The site on this CENP-V/GFA domain-containing protein from Eurotiomycetes posed a mixed chemical problem: a binder had to cover nonpolar side chains, many of them on loops, while accommodating the charges and exposed backbone among them. All structures and binding effects described here were computed, and none was measured in an experiment.

Target sequence: MEGHCQCGQIRFRTPLPEPQALYICHCTECRHQSSSTYGMTAIFPFFDIAAFAPHPSAIAVYARPNPHGRTEGYFCTACGSRLVHVAVSSSSSSSSSTSQPRTLSVKAGCLDGLSKEMMRRAVHIWTRSAVVDIPEDAVQYVEEPPGGSFQEEEEEEEAAGE

Starting minibinder, 70 residues: QTEEERWEERVRRSQRNLARYFVELYREGNYEDAVAAFETLAAIIERSAKDNPELREQLEQMLEDALEEL

This is the structural model for those sequences.
């Protein structure tokens, strides 16, 4: 899929034609991150978003610490668009130069190829904090789904990364 | 090492990892996904190495090497 920041200086392509999973997160953290009623994340095989920046100063990172390490949010320095999130665990920080996560969390609002069909298949999480109605036939969880969340990308089995 | 040199290393590493992924997809018969990975490799060349002919040549060589492995 093609995607870009608001100003268009960072234009990327995803290494699959469609996301492996699409999440709509209703938690308050995602609302504050997105300045919207929810956050929307498309899961892809890992790619380094910095490889699509025209120069190193076109992209920056906002890192938030958490009990498991940190979440790195990459954004365009010209327009502020958040493009991807990378989960970096404290146990793997020593190998950041030689290894990478298996998956990448792409902020799905940046993608040109989203369709209504894809949105119908999206998994709603943290619905406890939802401020909008959720379709009754949507897959949804009060908190995180069993066996995985978008913050556990490195633990996904069957990922093509390695 | 300068910021520009670190960025160039990230771009080369990204290209190498995606080239490996492309070959794996093709060998598994996942041709639609392999085409998507190939297009991403081409986009990195066009968008990262615009004004850097040495980097562009290195990224192009990685793609050519991957095509020879098929």
């Amino acid at each position: 899929m093609e995607g870009h920041c608001q100003c268009g200086q960072i234009r990327f392509r995803t290494p699959l034609p469609e996301p492996q999973a699409l999440y709509i997160c209703h938690c308050t953290e995602c609302r504050h991150q997105s300045s919207s009623t929810y956050g929307m994340t498309a899961i892809f095989p890992f790619f380094d978003i910095a490889a699509f920046a025209p120069h190193p100063s076109a992209i920056a990172v906002y890192a938030r610490p958490n009990p498991h390490g940190r979440t790195e949010g990459y954004f365009c320095t010209a327009c502020g668009s958040r493009l991807v999130h990378v989960a970096v665990s404290s146990s793997s920080s020593s190998s950041s130069s030689t290894s990478q996560p298996r998956t990448l969390s792409v902020k799905a609002g940046c993608l040109d190829g989203l369709s209504k069909e894809m949105m119908r298949r999206a998994v709603h999480i943290w619905t406890r904090s939802a401020v909008v109605d959720i379709p009754e036939d949507a897959v949804q969880y009060v908190e995180e789904p069993p066996g995985g969340s978008f913050q556990e990308e490195e633990e996904e089995e069957e990922a093509a990364g390695e | 090492q300068t910021e520009e040199e670190r960025w160039e290393e990230r771009v080369r590493r990204s290209q190498r990892n995606l080239a490996r992924y492309f070959v794996e997809l093709y060998r598994e018969g996942n041709y639609e996904d392999a085409v998507a990975a190939f297009e991403t490799l081409a986009a990195i060349i066009e968008r990262s190495a615009k004004d850097n002919p040495e980097l562009r040549e290195q990224l192009e060589q990685m793609l050519e090497d991957a095509l020879e492995e098929l």

On the binder's first helix, Trp7 lay against target His55 and Pro56, while Leu18 and Tyr21 met target Pro15. The second helix ran past target Arg11, Arg13, Leu16 and Phe52. Each mutant was made from, and compared with, the reference, meaning the best design so far.

With Arg10 to Ala and Ala43 to Leu, predicted binding was far worse. Arg10 had formed a salt bridge with target Asp48, and Ala43 had rested on target Arg13. The mutant could not be placed reliably, so lost charge pairing and crowding by leucine were only possible explanations.

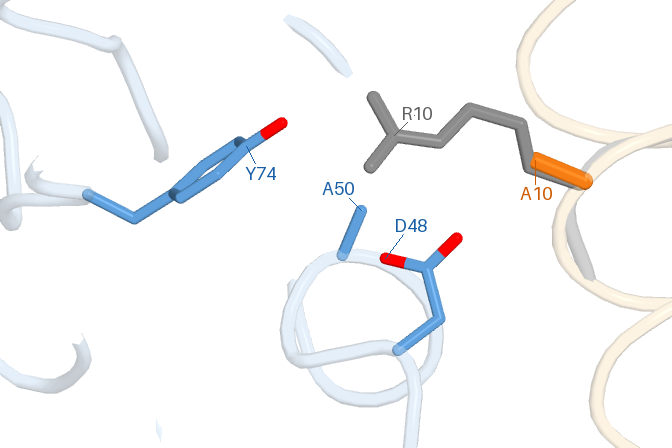
Arg10 to Ala overlaid on the reference pose, with the old side chain gray, the new one orange, and target Asp48, Ala50 and Tyr74 blue. Throughout, dashed lines are the polar contacts of just the one model drawn; the text counts only contacts that most of the models share.

Arg20 to Asp with Ser48 to Ile was predicted to be highly detrimental. Position 20 made no lasting target contact in either form. Isoleucine exchanged serine's hydrogen bond to the backbone of target Ala51 for packing on that residue and target Phe52. Binder Ile44 lost its own contact with that alanine, suggesting that added bulk disturbed the fit.

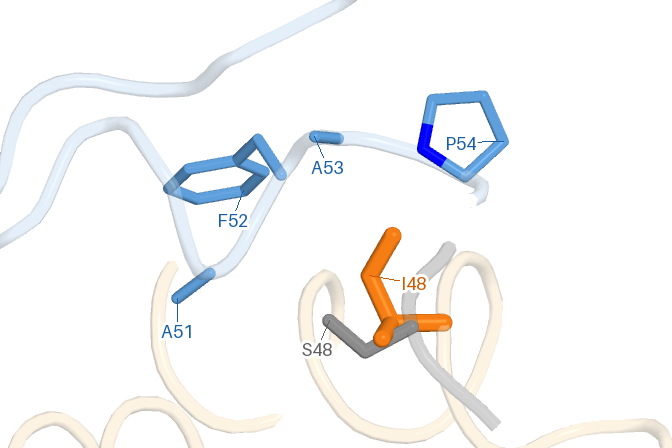
Ser48 to Ile beside target Ala51, Phe52, Ala53 and Pro54.

Arg13 to Gln, Asp33 to Phe and Glu39 to Asp rendered the binder far less potent in the model. Binder Arg13's hydrogen bond to the backbone of target Ser97 disappeared. Phe33 reached target Pro17 as well as Leu16, and Asp39 kept the salt bridge to target Arg13. The lost bond may have mattered, but no substitution was isolated.

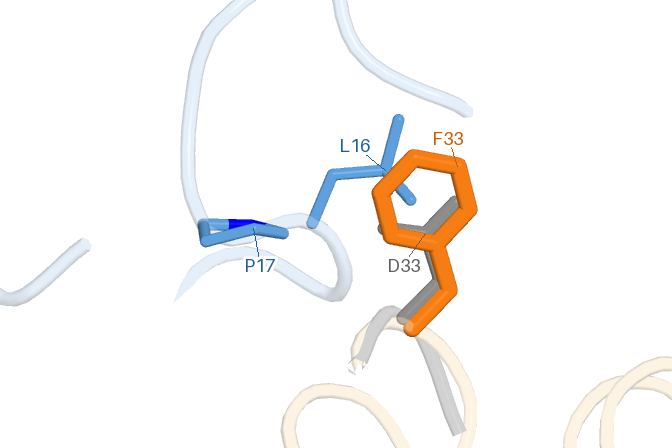
Asp33 to Phe beside target Leu16 and Pro17.

The mutant carrying Ala37 to Gln and Arg47 to Met lost much of its predicted affinity. Ala37 had grazed target Pro15, while Arg47 had paired with target Glu2 and bonded to the backbone of target Arg11. Methionine could supply neither polar interaction, and glutamine may have lacked room, but no dependable pose emerged.

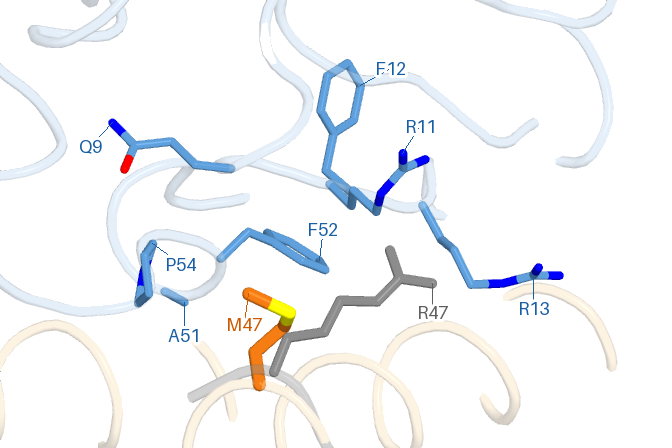
Arg47 to Met with nearby target residues, including Arg11, Phe12 and Phe52.

Under Glu3 to Ala and Asn17 to Ser, computed binding was about the same, and the reference was kept. The shorter side chains largely gave up packing on target Pro56 and a hydrogen bond to target Gln100, respectively. Those contacts therefore seemed to contribute little.

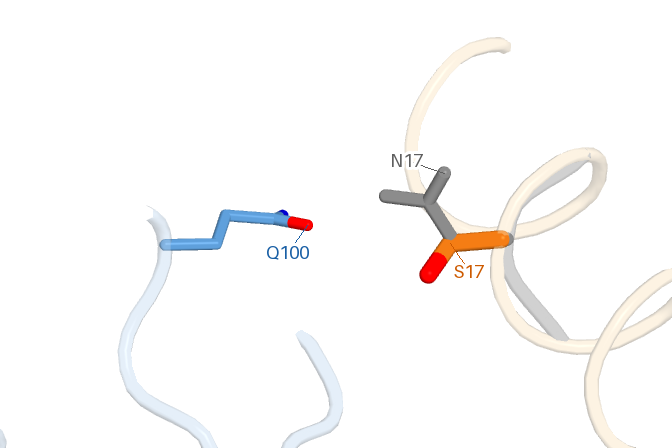
Asn17 to Ser beside target Gln100.

Val11 to Glu, Asp33 to Met and Ala36 to Met were together expected to harm binding severely. Val11 had covered target Ala51, and the other two had touched target Leu16. A carboxylate at a nonpolar contact could have been costly, as could bulk in alanine's place, although the mutant's position remained uncertain.

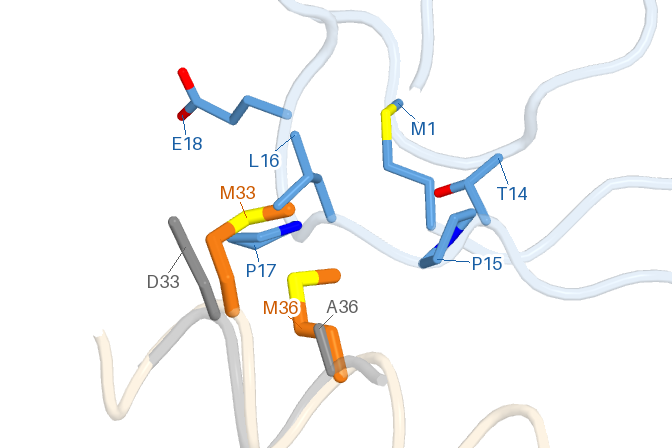
Ala36 to Met and Asp33 to Met overlaid on the reference pose, near target Pro15, Leu16 and Pro17.

Tyr21 to Met with Glu24 to Arg made the binder more potent by prediction, and this mutant became the reference. Met21 retained tyrosine's contacts with target Pro15 and Pro45, while position 24 had no steady partner before or after. Flexible methionine may have fitted the proline rings better, or the charge reversal may have acted at a distance; the contacts did not settle it.

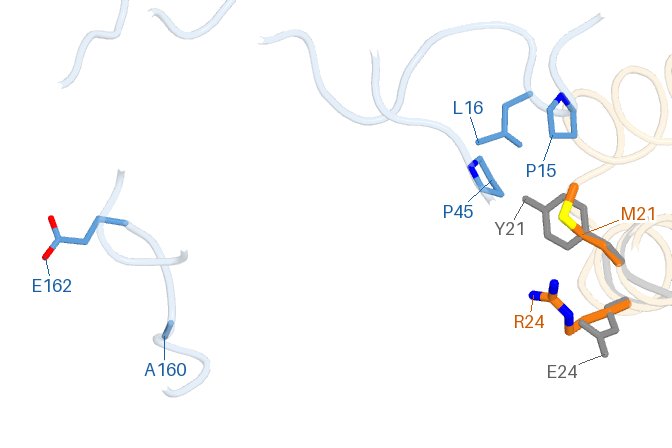
Tyr21 to Met and Glu24 to Arg with target Pro15, Leu16, Pro45, Ala160 and Glu162.

The Glu39 to Tyr and Arg47 to Ile mutant suffered a large loss of modelled affinity. Tyr39 still lay on target Arg13 but could not form a salt bridge. Ile47 touched target Phe52 in place of arginine's interactions with target Glu2 and Arg11. Nonpolar contact apparently did not make up for arginine's reach and polar tip.

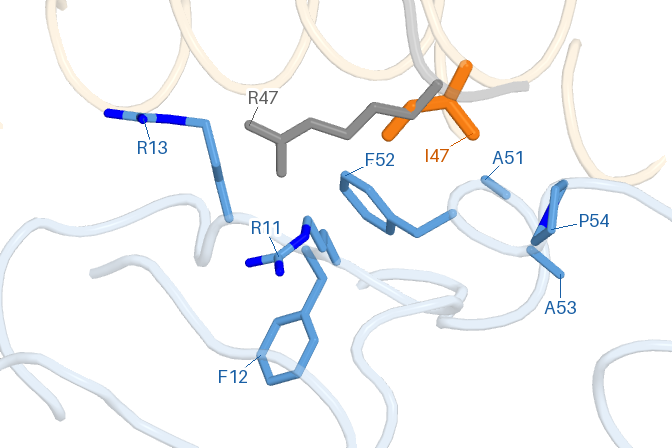
Arg47 to Ile with nearby target residues, including Arg11, Arg13 and Phe52.

With Arg10 to Glu, Val11 to Met and Leu18 to Phe, binding was computed to be far worse. In the reference, Arg10 engaged target Asp48 and Tyr74, Val11 met target Ala51, and Leu18 met target Pro15 and Phe47. Glutamate may have repelled the aspartate, and the larger side chains may have fitted poorly, but no convincing complex was obtained.

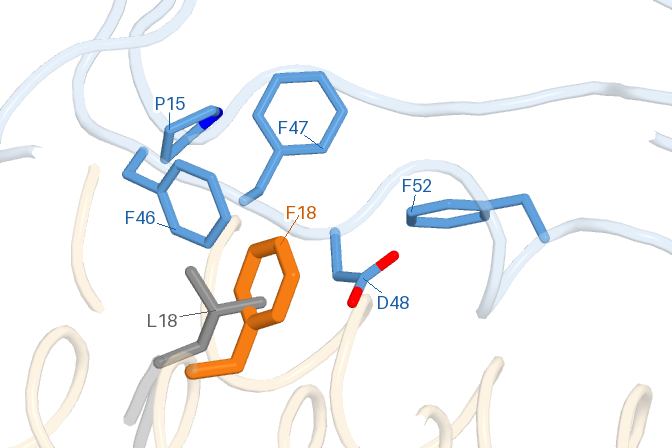
Leu18 to Phe with target Pro15, Phe46, Phe47, Asp48 and Phe52.

Glu32 to Thr, Thr40 to Trp and Arg47 to Ala were strongly detrimental in the prediction. Glu32 had touched target Pro17, and Thr40 had sat against target Arg13 while bonding to the backbone of target Thr14. Tryptophan was plausibly too large there, and alanine could not replace Arg47's polar contacts. The binding geometry was unresolved.

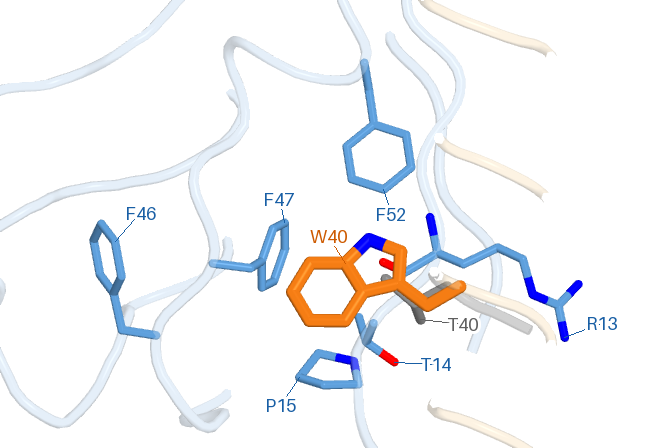
Thr40 to Trp with nearby target residues, including Arg13, Thr14, Pro15 and Phe52.

Ser14 to Gly, Ala43 to Val and Ile44 to Ala left the binder with far lower predicted potency. Val43 touched target Phe52 instead of target Arg13, and Ala44 kept target Phe52 but lost target Ala51. Gly14 gave up faint contacts and may have loosened the first helix, where Trp7 lost its hydrogen bond to the backbone of target Ala50.

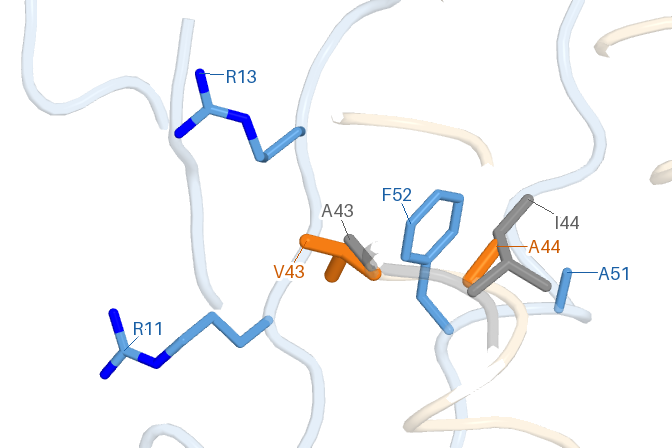
Ile44 to Ala and Ala43 to Val with target Arg11, Arg13, Ala51 and Phe52.

The mutant combining Val35 to Ala, Glu39 to Gly and Thr40 to Ser gained predicted affinity and became the reference. Position 35 stayed out of steady contact, and Gly39 surrendered the salt bridge to target Arg13. Ser40 kept the backbone hydrogen bond to target Thr14 and added one to target Arg13, while binder Ala43 reached target Phe52. Smaller side chains may have let the helix settle closer to the target backbone.

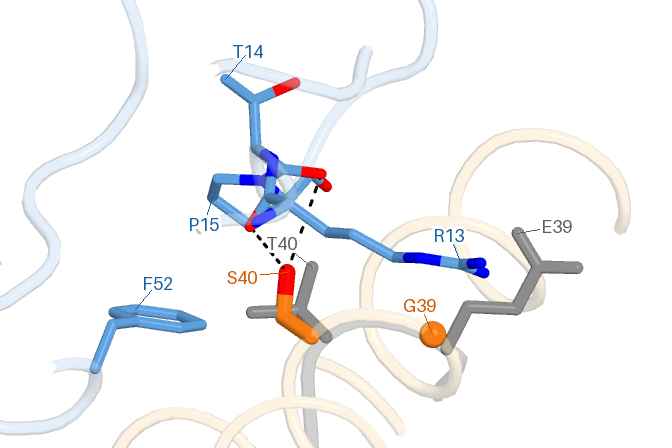
Thr40 to Ser and Glu39 to Gly with target Arg13, Thr14, Pro15 and Phe52.

Under Leu18 to Tyr, Ile44 to Phe and Arg47 to Tyr, modelled binding was much worse. Tyr18 added contact with target Phe47, and Phe44 kept isoleucine's partners. Arg47 had by now rested on target Arg11 and Phe52, of which tyrosine kept only the former. Hydrogen bonds to target Tyr74 and Gln100 also vanished, suggesting that the rings shifted the binder.

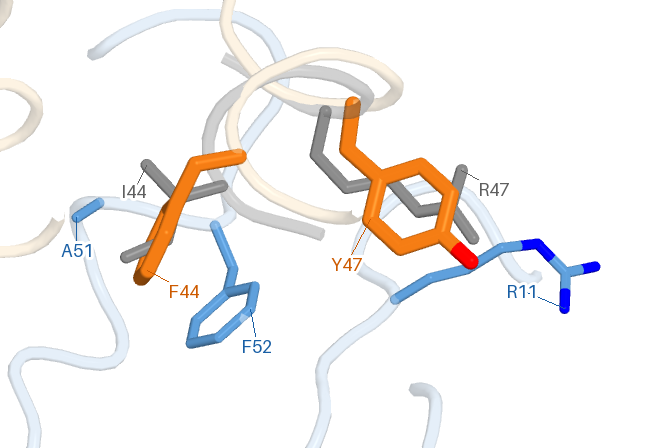
Arg47 to Tyr and Ile44 to Phe with target Arg11, Ala51 and Phe52.

Glu32 to Ser, Asp33 to Val and Arg47 to Asp were predicted to damage binding badly. The original residues had lain against target Pro17, target Leu16, and target Arg11 and Phe52, respectively. Aspartate was perhaps too short to replace arginine's packing, despite a charge complementary to the target arginine. Its contacts could not be assigned with confidence.

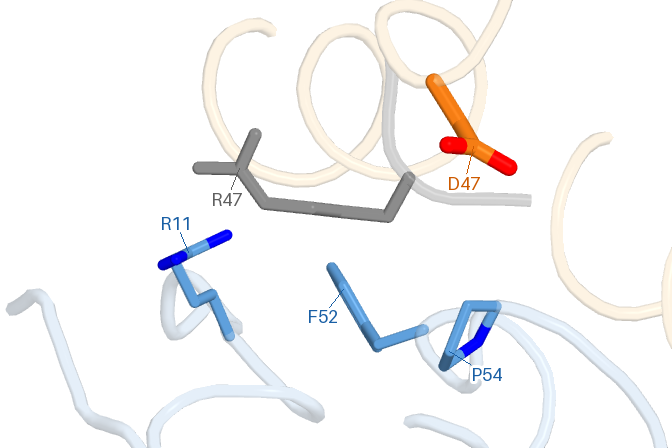
Arg47 to Asp with target Arg11, Phe52 and Pro54.

Ser48 to Gly with Glu69 to Gln left the binder about equally potent in the model, and neither was adopted. Gly48 lost the hydrogen bond to the backbone of target Ala51, while position 69, on the third helix, had no steady target contact. The bond thus seemed dispensable, making bulk or the accompanying Asp20 a likelier reason for the Ile48 mutant's decline.

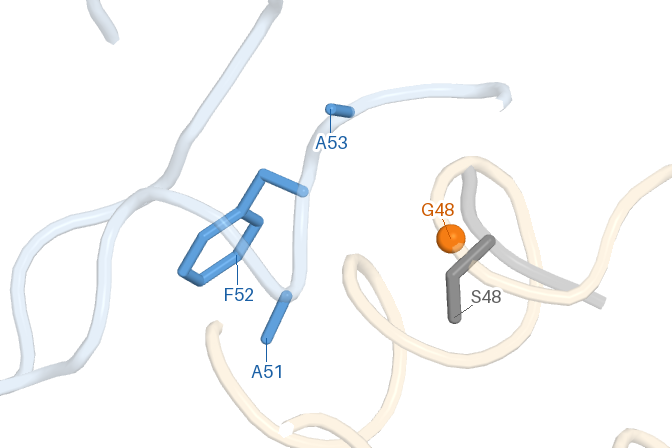
Ser48 to Gly beside target Ala51, Phe52 and Ala53.

The Leu25 to Tyr and Lys50 to Ala mutant gained computed affinity and replaced the reference. Tyr25 lay against target Leu16, where leucine had made no steady contact. Binder position 50, in a loop, did not engage the target in either form. The ring's added coverage was the simplest explanation, although the substitutions were not separated.

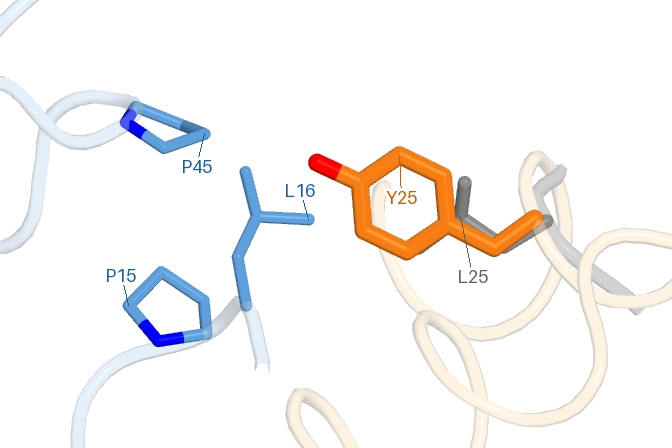
Leu25 to Tyr with target Pro15, Leu16 and Pro45.

That mutant was the best design overall, with a confidently modelled interface and far better predicted binding than the start. It carried Tyr21 to Met, Glu24 to Arg, Leu25 to Tyr, Val35 to Ala, Glu39 to Gly, Thr40 to Ser and Lys50 to Ala.

Final sequence: QTEEERWEERVRRSQRNLARMFVRYYREGNYEDAAAAFGSLAAIIERSAADNPELREQLEQMLEDALEEL

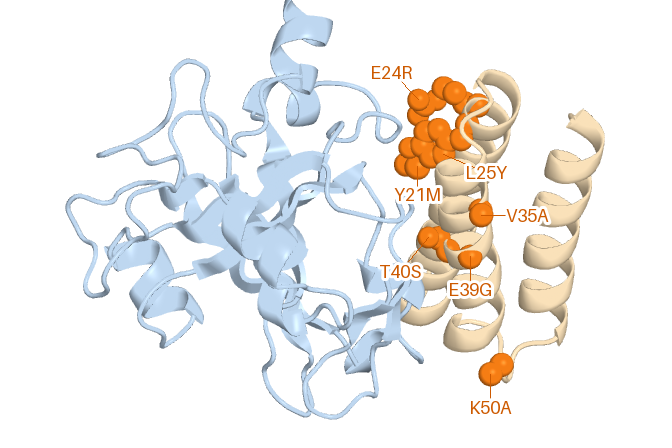
The final complex, with the target pale blue, the binder pale orange, and side chains that differ from the start as orange spheres.

The predictions favored nonpolar cover for target Pro15, Leu16, Pro17 and Pro45, supplied by binder Leu18, Met21, Tyr25 and Ala36. Aliphatic Val11 and Ile44 covered target Ala51, and Trp7 spanned target Pro54 to Pro56. The preferred designs had small residues at binder positions 39, 40 and 43, with a hydroxyl at 40 to bond to the target backbone. They also kept arginine at 10, facing target Asp48 and Tyr74, and at 47, along target Arg11 and Phe52. The polar contacts of binder Asn17, Glu39 and Ser48 appeared expendable.

Because substitutions always came in groups, what to avoid remained an inference. The predictions disfavored every mutant that replaced binder Arg10, Val11, Asp33, Ile44 or Arg47, and every one that added bulk at binder position 18, 36, 37, 40, 43 or 48.